Side-chain swaps in a minibinder against a Streptomyces C1q domain-containing protein

The target, a C1q domain-containing protein from Streptomyces: MKNAAHGIGMRSRRARLTALASCALALSLGIATPATAAQATTERPTVSSSPDPGTEGCGKDPKRGCKQQVDVGASVFRDQSPQTVPSSTLTRVLFDQALYDTDAMFDPANSTLVVNTPGRYLLTANVSWGNLTVGGNRAHDVFLAVNGGVVAFNEQRAVSSFATQAVTTVIELDEGDVISVELFQNTGNDAISQTVVGNNDDPLAPVLQAELLEPGDPA

The starting minibinder, 65 residues long: MSEKERKRERKKEIRKRIKELEEELEEYRNALSNEELAESDDYNQVYKEHIGARFELGGGDPDLL

A model of the two together, with the target as the first chain:
Amino acid sequence: MKNAAHGIGMRSRRARLTALASCALALSLGIATPATAAQATTERPTVSSSPDPGTEGCGKDPKRGCKQQVDVGASVFRDQSPQTVPSSTLTRVLFDQALYDTDAMFDPANSTLVVNTPGRYLLTANVSWGNLTVGGNRAHDVFLAVNGGVVAFNEQRAVSSFATQAVTTVIELDEGDVISVELFQNTGNDAISQTVVGNNDDPLAPVLQAELLEPGDPA
Amino acid sequence: MSEKERKRERKKEIRKRIKELEEELEEYRNALSNEELAESDDYNQVYKEHIGARFELGGGDPDLL
């Protein structure tokens, strides 16, 4: 698939673009103009009931650098109807609830986690697809993204009308880094990201989790 | 110029390319049906360049895709 000898591709792309522009002249579409990774400049929810991170659990000698009491993590999920994932359109998973968020990371307006404590994080995402159209070179992807850059992914060919995918990575993150889950499928029809709950209403998919494994240098 | 400044400038260029690719993808999506997009070699090439740029922004090697 990757033929790196294609230096002329940029000029060919211009020709394709010109041809498409002539077809699209009459269209003024208002629909998903920001169809994807919105550059949301939303205010973070700054009102948080997160406990003060502190000296908890240091017991006898606070000078010894007690790190085992750092409890920084978030688990967010969707508690709404399944989300439509249009074909051939990179689509952010929309999260609206937090199971927990001990460091005020969740930004529900943008469906992101924002890093407030720098360090090494475990990131996980789980997604359950429905209404996939099977066949051909069609695929479905789940991306873990940091600041719009993909840091881990899972890609599968579309071999069933539904599939469950998980993505996990361990990554060093800085304060202000923005974590999201992005989806793509090119099956030619709308698909969905299913809302899946367990027997006790436990959220199973979609879920995004971030857990601090080791704090980095303080600022 | 420090190494961090060079990385920051390179990331700015990658973000600019991502934005250009997003505009190009949007033009295809406005002009083609879902079935046409799924079968378009030209669209799929632009999409792969877009995801490759995002892999590079995340610190990866887009040629590994």
């Amino acid at each position: 698939m990757k033929n790196a000898a294609h230096g002329i591709g940029m000029r060919s792309r211009r020709a394709r673009l010109t041809a498409l522009a002539s077809c699209a002249l009459a269209l003024s579409l208002g629909i998903a103009t920001p169809a994807t990774a919105a550059q949301a400049t939303t205010e973070r929810p700054t009102v948080s009931s997160s406990p003060d991170p502190g000296t908890e659990g240091c017991g006898k000698d606070p000078k010894r650098g007690c790190k085992q009491q750092v409890d920084v993590g978030a688990s967010v999920f969707r508690d709404q109807s399944p989300q439509t994932v249009p074909s051939s359109t990179l689509t952010r998973v929309l999260f609206d609830q937090a199971l927990y968020d001990t460091d005020a990371m969740f930004d529900p307006a943008n469906s992101t986690l924002v890093v407030n404590t720098p360090g090494r994080y475990l990131l996980t995402a789980n997604v359950s697809w429905g209404n996939l159209t099977v066949g051909g070179n069609r695929a479905h992807d789940v991306f873990l993204a940091v600041n719009g850059g993909v840091v881990a992914f899972n890609e599968q060919r579309a071999v069933s009308s539904f599939a469950t995918q998980a993505v996990t990575t361990v990554i060093e993150l800085d304060e202000g880094d923005v974590i999201s889950v992005e989806l793509f499928q090119n099956t030619g029809n709308d698909a969905i990201s299913q809302t899946v709950v367990g027997n006790n209403d436990d959220p199973l998919a979609p879920v995004l989790q971030a857990e601090l494994l080791e704090p980095g240098d303080p600022a | 110029m420090s190494e961090k400044e060079r990385k920051r400038e390179r990331k700015k260029e990658i973000r600019k390319r991502i934005k250009e690719l997003e505009e190009e993808l949007e033009e295809y999506r406005n002009a083609l049906s879902n079935e046409e997009l799924a079968e378009s070699d030209d669209y799929n090439q632009v999409y792969k360049e877009h995801i490759g740029a995002r892999f590079e922004l995340g610190g990866g090697d887009p040629d590994l895709l």

The site lay across target strands carrying hydrophobic Phe143, Val150, Phe153 and Phe184 alongside acidic Asp141, Glu155 and Glu182. Loops around Ser88, Arg138, Gly148 and Gly188 completed it. Nothing here was measured: both structures and binding effects were computed predictions.

Each step modified the template, meaning the best design so far. All swaps were in the binder, and residues numbered above 65 belong to the target.

1. The model suggested that L21R + Y43F + L65F left affinity far higher than before. In helix 3, Phe43 still rested against Ser88 but gave up the tyrosine's hydrogen bond to its backbone. Leu21 had grazed the target's Arg13 and Leu65 had touched Phe153, whereas neither replacement held a steady contact. The binder shifted, bringing Ala38 against Arg138 and taking Arg54 off Leu90. These contacts did not explain so large a gain. The variant became the template.

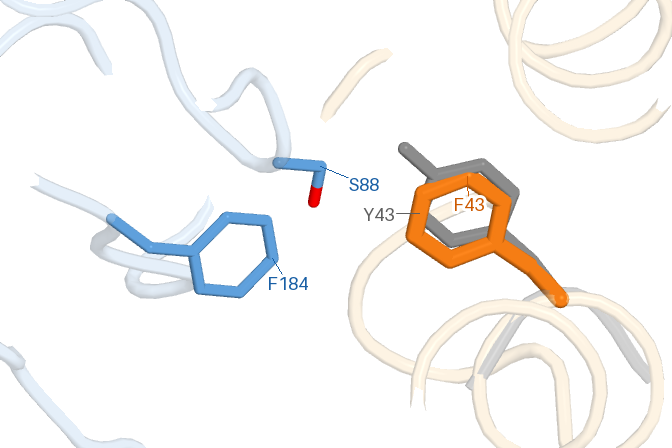
Y43F beside target Ser88 and Phe184, with the old side chain gray, the new one orange and target residues blue. In every panel, a dashed line is a polar contact in that particular model; the text follows the consensus of the predictions, so the two can differ.

2. With L37H + E39F + F43Y, predicted binding suffered badly. In the template, Leu37 and Phe43 leaned on Ser88, and Glu39 formed a salt bridge with Arg138. The variant could not be placed reliably. Added polarity beside Ser88 or loss of the charge pair may have been responsible.

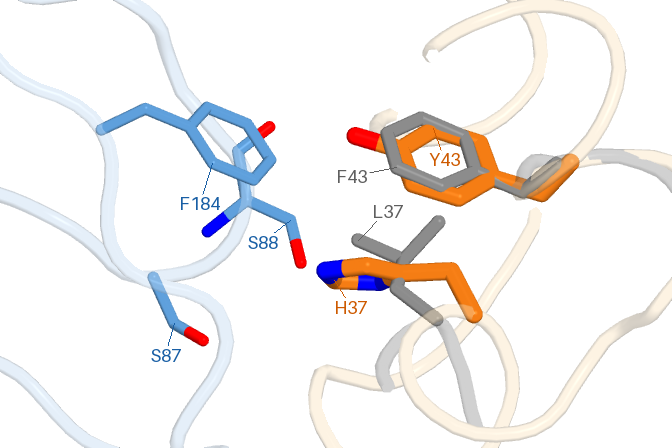
L37H and F43Y overlaid on the template's pose, near target Ser87, Ser88 and Phe184.

3. Swapping in R15V + F43Y + Y47R was expected to make a much weaker binder. Arg15 had hydrogen-bonded to the Asn147 backbone, Phe43 had touched Ser88, and Tyr47 had lain against Leu90 and Phe184. No dependable complex emerged. Putting a charge on that hydrophobic patch was a plausible cause, though it was not tested alone.

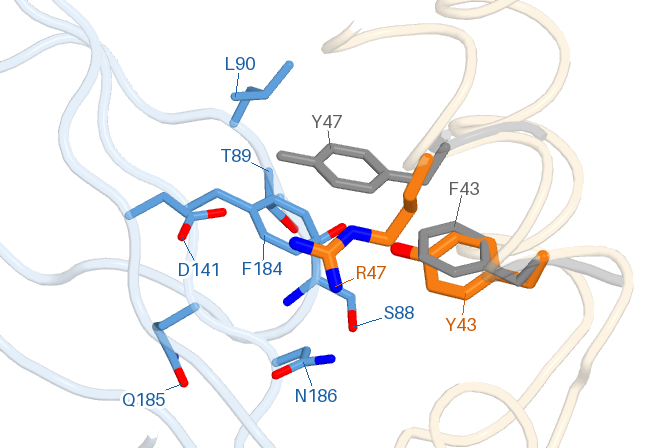
Y47R and F43Y overlaid on the template's pose, near target Ser88, Leu90, Asp141 and Phe184.

4. Carrying R15L + I51Y + L57T, the binder was severely impaired in modelled binding. Ile51 had sat against Phe143 and Leu57 against Gly149, and the variant's placement was uncertain. Tyrosine may have crowded Phe143, but threonine also suits helices poorly, and leucine could not reproduce Arg15's hydrogen bond.

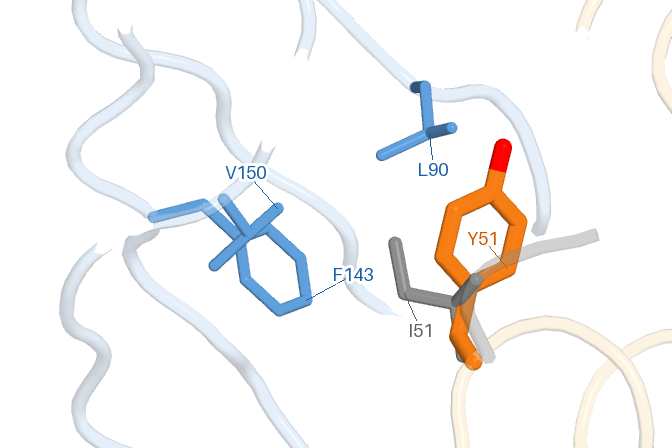
I51Y overlaid on the template's pose, near target Leu90, Phe143 and Val150.

5. R29E was predicted to make the design bind far worse. Arg29 had reached from helix 1 to hydrogen-bond with the Ser88 backbone, and with glutamate there was no convincing pose. Glutamate cannot donate to a backbone carbonyl, so this lone swap suggested that the donor, the positive charge or both mattered.

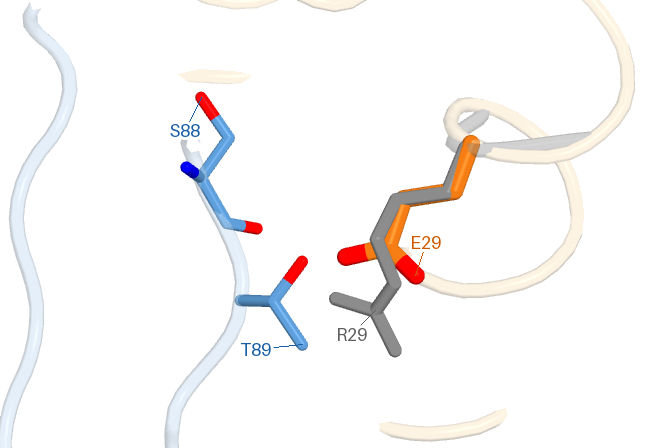
R29E overlaid on the template's pose, near target Ser88 and Thr89.

6. R54V + L57R: computed binding deteriorated sharply versus the template. Arg54 had hydrogen-bonded to the Gly148 backbone and, through its own main chain, to that of Val150, while Leu57 covered Gly149. The variant found no clear seat. Valine lacks arginine's reach and donors, and an arginine at 57 apparently did not compensate.

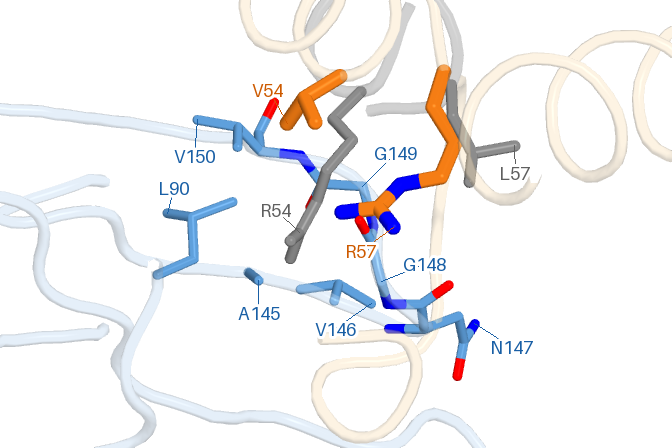
R54V and L57R overlaid on the template's pose, near target Gly148, Gly149 and Val150.

7. The model suggested that N44Y left affinity higher than before. Asn44 had made no steady contact, whereas the longer tyrosine brushed Arg138, Glu155 and Asn186. As the binder shifted, Tyr47 gained a hydrogen bond to Asp141 and Arg54 a salt bridge with Glu182, while Arg138 lost its packing with Ala38 and its bridge to Glu39. The benefit may have come largely from reseating helix 3. This became the template.

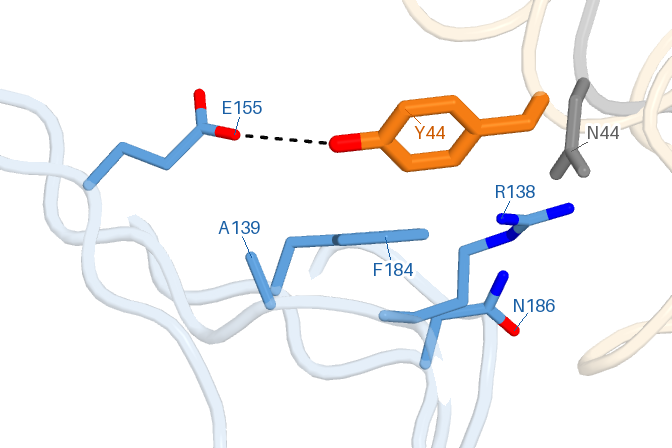
N44Y near target Arg138, Glu155 and Asn186.

8. With N34T + E39K + R54S, predicted binding suffered heavily. In a shifted pose, Thr34 traded asparagine's packing against Ser87 and Gly188 for a hydrogen bond to the Gly188 backbone. Lys39 made a backbone hydrogen bond to Arg138, which glutamate had only grazed. Ser54 kept the Val150 contacts but lost the links to Gly148 and Glu182, a likely cost of shortening and neutralizing that side chain.

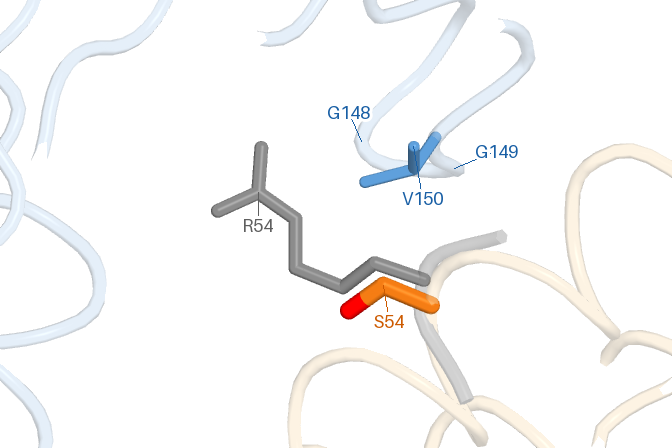
R54S near target Gly148, Gly149 and Val150, with the old binder overlaid on the new pose.

9. Swapping in E39D + F43L was expected to give a far weaker binder. Glu39 had only skimmed Arg138, and Phe43 had rested on Ser88. Both swaps were chemically conservative, yet no reliable pose remained. Leucine may have been a poor substitute for the flat ring, or aspartate may have destabilized helix 2.

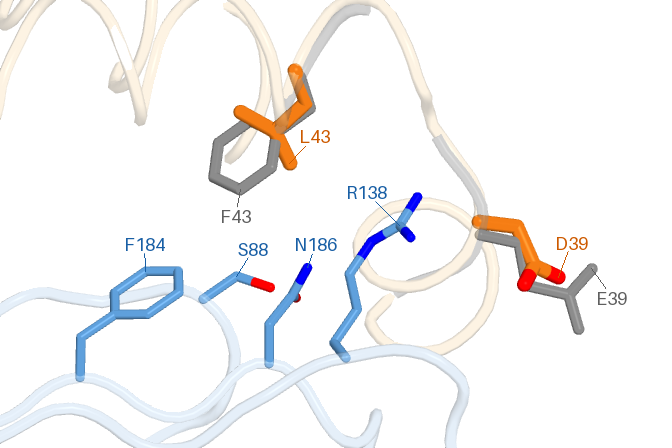
F43L and E39D overlaid on the template's pose, near target Ser88, Arg138 and Phe184.

10. Carrying L37D + E39D, the binder was greatly impaired in computed binding. Leu37 had offered Ser88 a nonpolar surface, and the variant could not be docked with confidence. Aspartate is costly to desolvate and a poor helix former. Since E39D also appeared in step 9, it could have contributed to both losses.

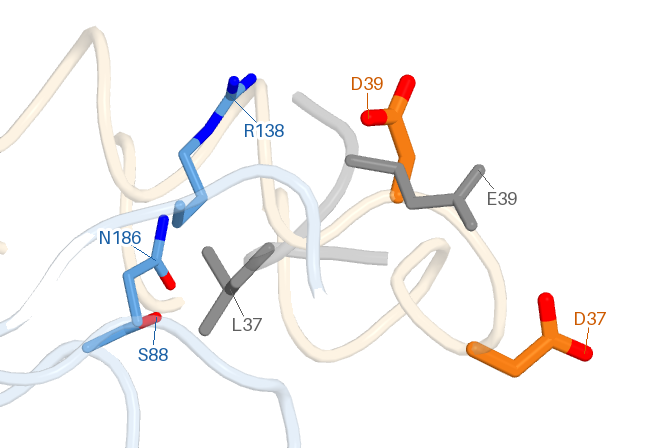
L37D and E39D overlaid on the template's pose, near target Ser88, Arg138 and Asn186.

11. R15W + R54D was predicted to make the design bind much worse. Arg15 had bonded to the Asn147 backbone, and Arg54 to the Gly148 backbone and Glu182. The new arrangement was unresolved, but Asp54 would have put a negative charge where Glu182 previously met a positive one. Tryptophan's share could not be separated.

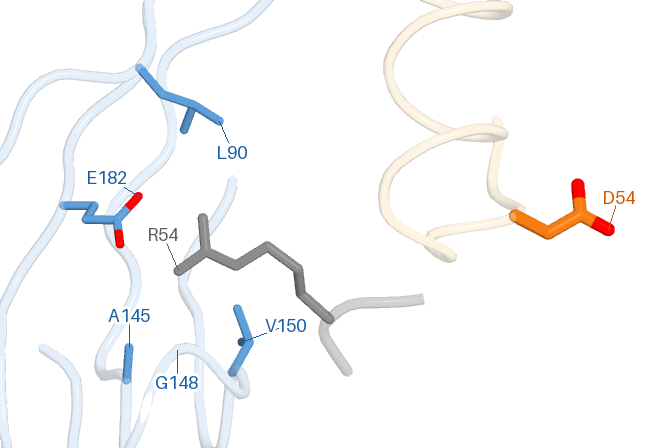
R54D overlaid on the template's pose, near target Gly148, Val150 and Glu182.

12. F55I + G58A: modelled binding improved over the template. Phe55 had touched Val150, while Ile55 engaged Phe153 as well. Gly58 had hovered over Gly149, Val150 and Val151, whereas Ala58 settled onto Gly149. The pose adjusted, bringing Phe65 against Asp141 and Glu155. A closer fit and alanine's helix preference may both have helped. Both swaps were carried forward.

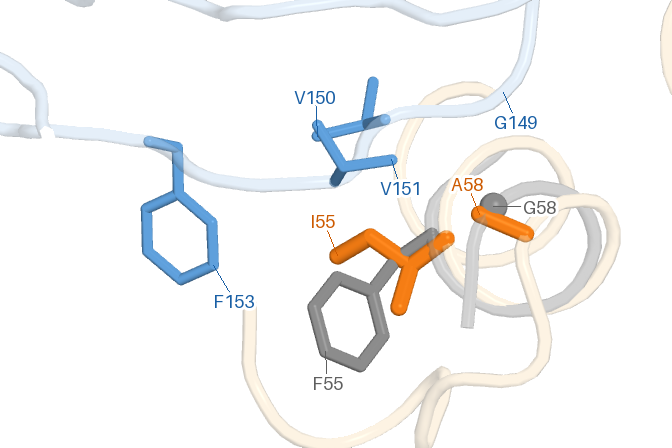
F55I and G58A near target Gly149, Val150, Val151 and Phe153.

13. The model suggested that Y44A + Y47F + L64E left affinity about where it was. The template's hydrogen bonds from Tyr44 to Glu155 and Tyr47 to Asp141 disappeared, but Phe47 stayed against Leu90, Phe143 and Phe184. Leu64 had rested on Phe153, while Glu64 only grazed it and the target's Leu20, and Ile51 shifted off Leu90. The ring at 47 seemed more important than its hydroxyl, though the contacts left unclear why Tyr44 could now be spared. The template was retained.

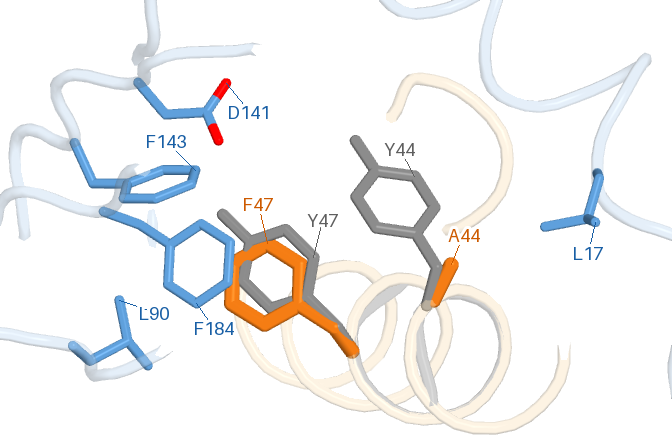
Y47F and Y44A near target Leu90, Asp141, Phe143 and Phe184, with the old binder overlaid on the new pose.

14. With I55R + A58D, predicted binding suffered severely. Arg55 still met Val150 and Phe153, and in the shifted pose Asp58 lay against Val151 rather than Gly149. Both charges thus faced hydrophobic side chains, probably shedding water without gaining a polar partner on the target.

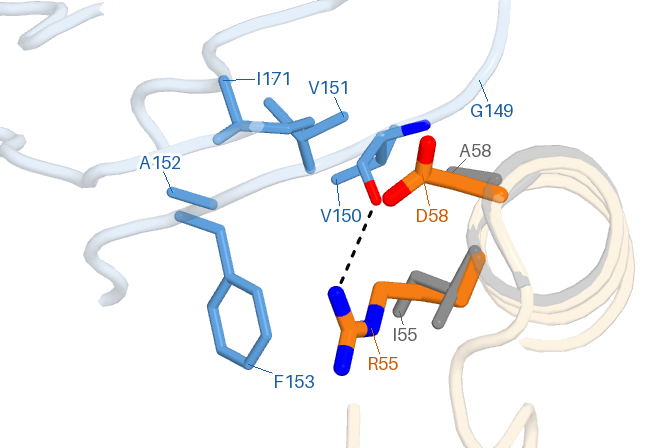
I55R and A58D near target Gly149, Val150, Val151 and Phe153.

15. Swapping in A38Q + I51L + L64Y was expected to leave a much weaker binder. Gln38 kept alanine's backbone hydrogen bond to Arg138, nestled against Arg138, Thr187 and Gly188, and bonded to the Thr187 backbone. Leu51 held Phe143 but exchanged Leu90 for Val150, and Tyr64 stayed on Phe153. Meanwhile Phe65 slid off Asp141 and Phe143. The disturbed fit across the strands may have outweighed the added loop contacts.

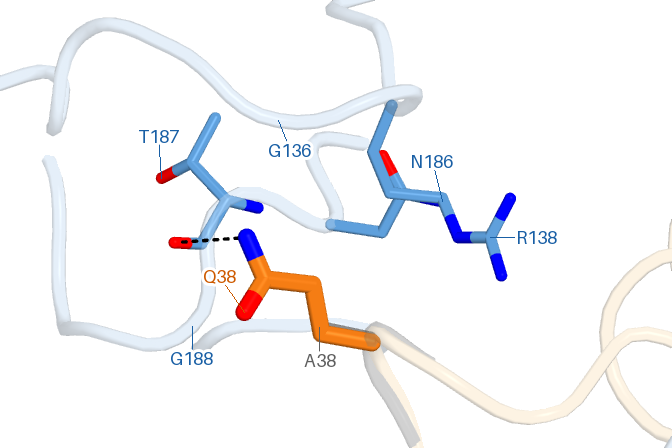
A38Q near target Arg138, Thr187 and Gly188, with the old binder overlaid on the new pose.

16. Carrying I55W, the binder was impaired in predicted binding. Tryptophan kept isoleucine's partners, Val150 and Phe153, but its bulk apparently displaced the binder. Lys48 gained a salt bridge with Glu155, while Arg54 lost its bridge with Glu182 and Phe65 left Asp141 and Phe143.

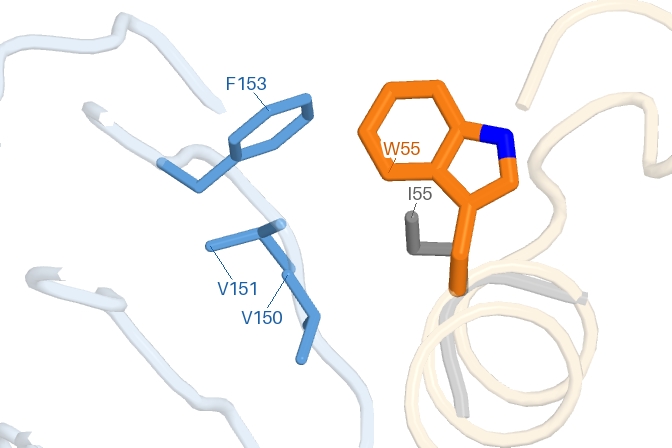
I55W near target Val150, Val151 and Phe153, with the old binder overlaid on the new pose.

17. I51M + F65V was computed to make the design bind worse. Met51 preserved the contacts with Leu90 and Phe143. Phe65 had spread across Asp141, Phe143, Phe153 and Glu155, whereas Val65 held no steady contact. Losing the ring was the likelier cause, and a Lys48 salt bridge with Glu155 in the shifted pose evidently did not make up for it.

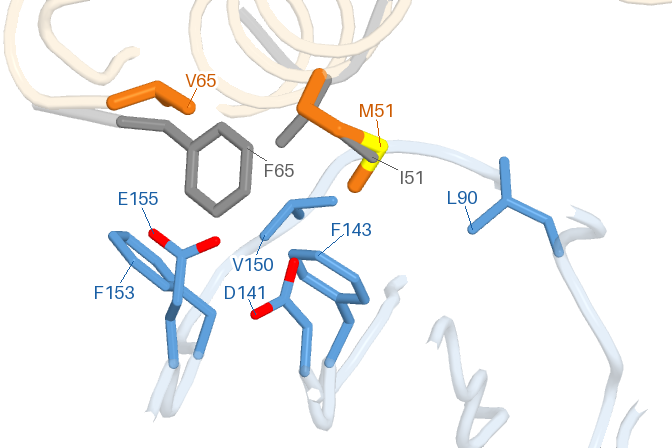
F65V and I51M near target Leu90, Asp141, Phe143, Phe153 and Glu155.

The best design came from step 12 and carried L21R + Y43F + N44Y + F55I + G58A + L65F. It was predicted to bind far better than the start, with a confidently modelled interface.

Its sequence: MSEKERKRERKKEIRKRIKEREEELEEYRNALSNEELAESDDFYQVYKEHIGARIELAGGDPDLF

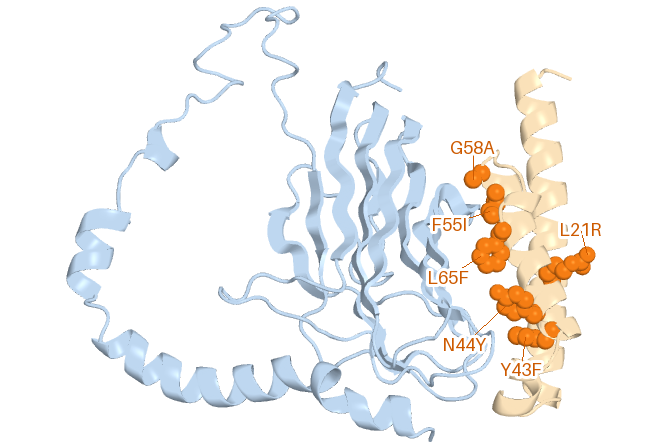
The final complex, with the target pale blue, the binder pale orange and side chains that differ from the start as orange spheres.

The predictions favored a binder whose third helix presented a closely fitted hydrophobic face to the target's strands. That meant an aromatic ring at 47 over Leu90, Phe143 and Phe184, isoleucines at 51 and 55, and Leu57 and a small Ala58 against Gly149, with Phe65 extending the surface from the tail. Arg29 anchored the Ser88 backbone, and Arg54 tied down Gly148 and Glu182. Asn34, Leu37 and Phe43 covered the Ser88 loop, while the hydroxyls at 44 and 47 appeared dispensable. Most of these preferences were inferred from combined swaps.

The clearest things to avoid were an acid at 29 and tryptophan at 55. Combined swaps also argued against replacing Arg54, placing charges at 47, 55 or 58, introducing aspartate into helix 2, or shrinking Phe65.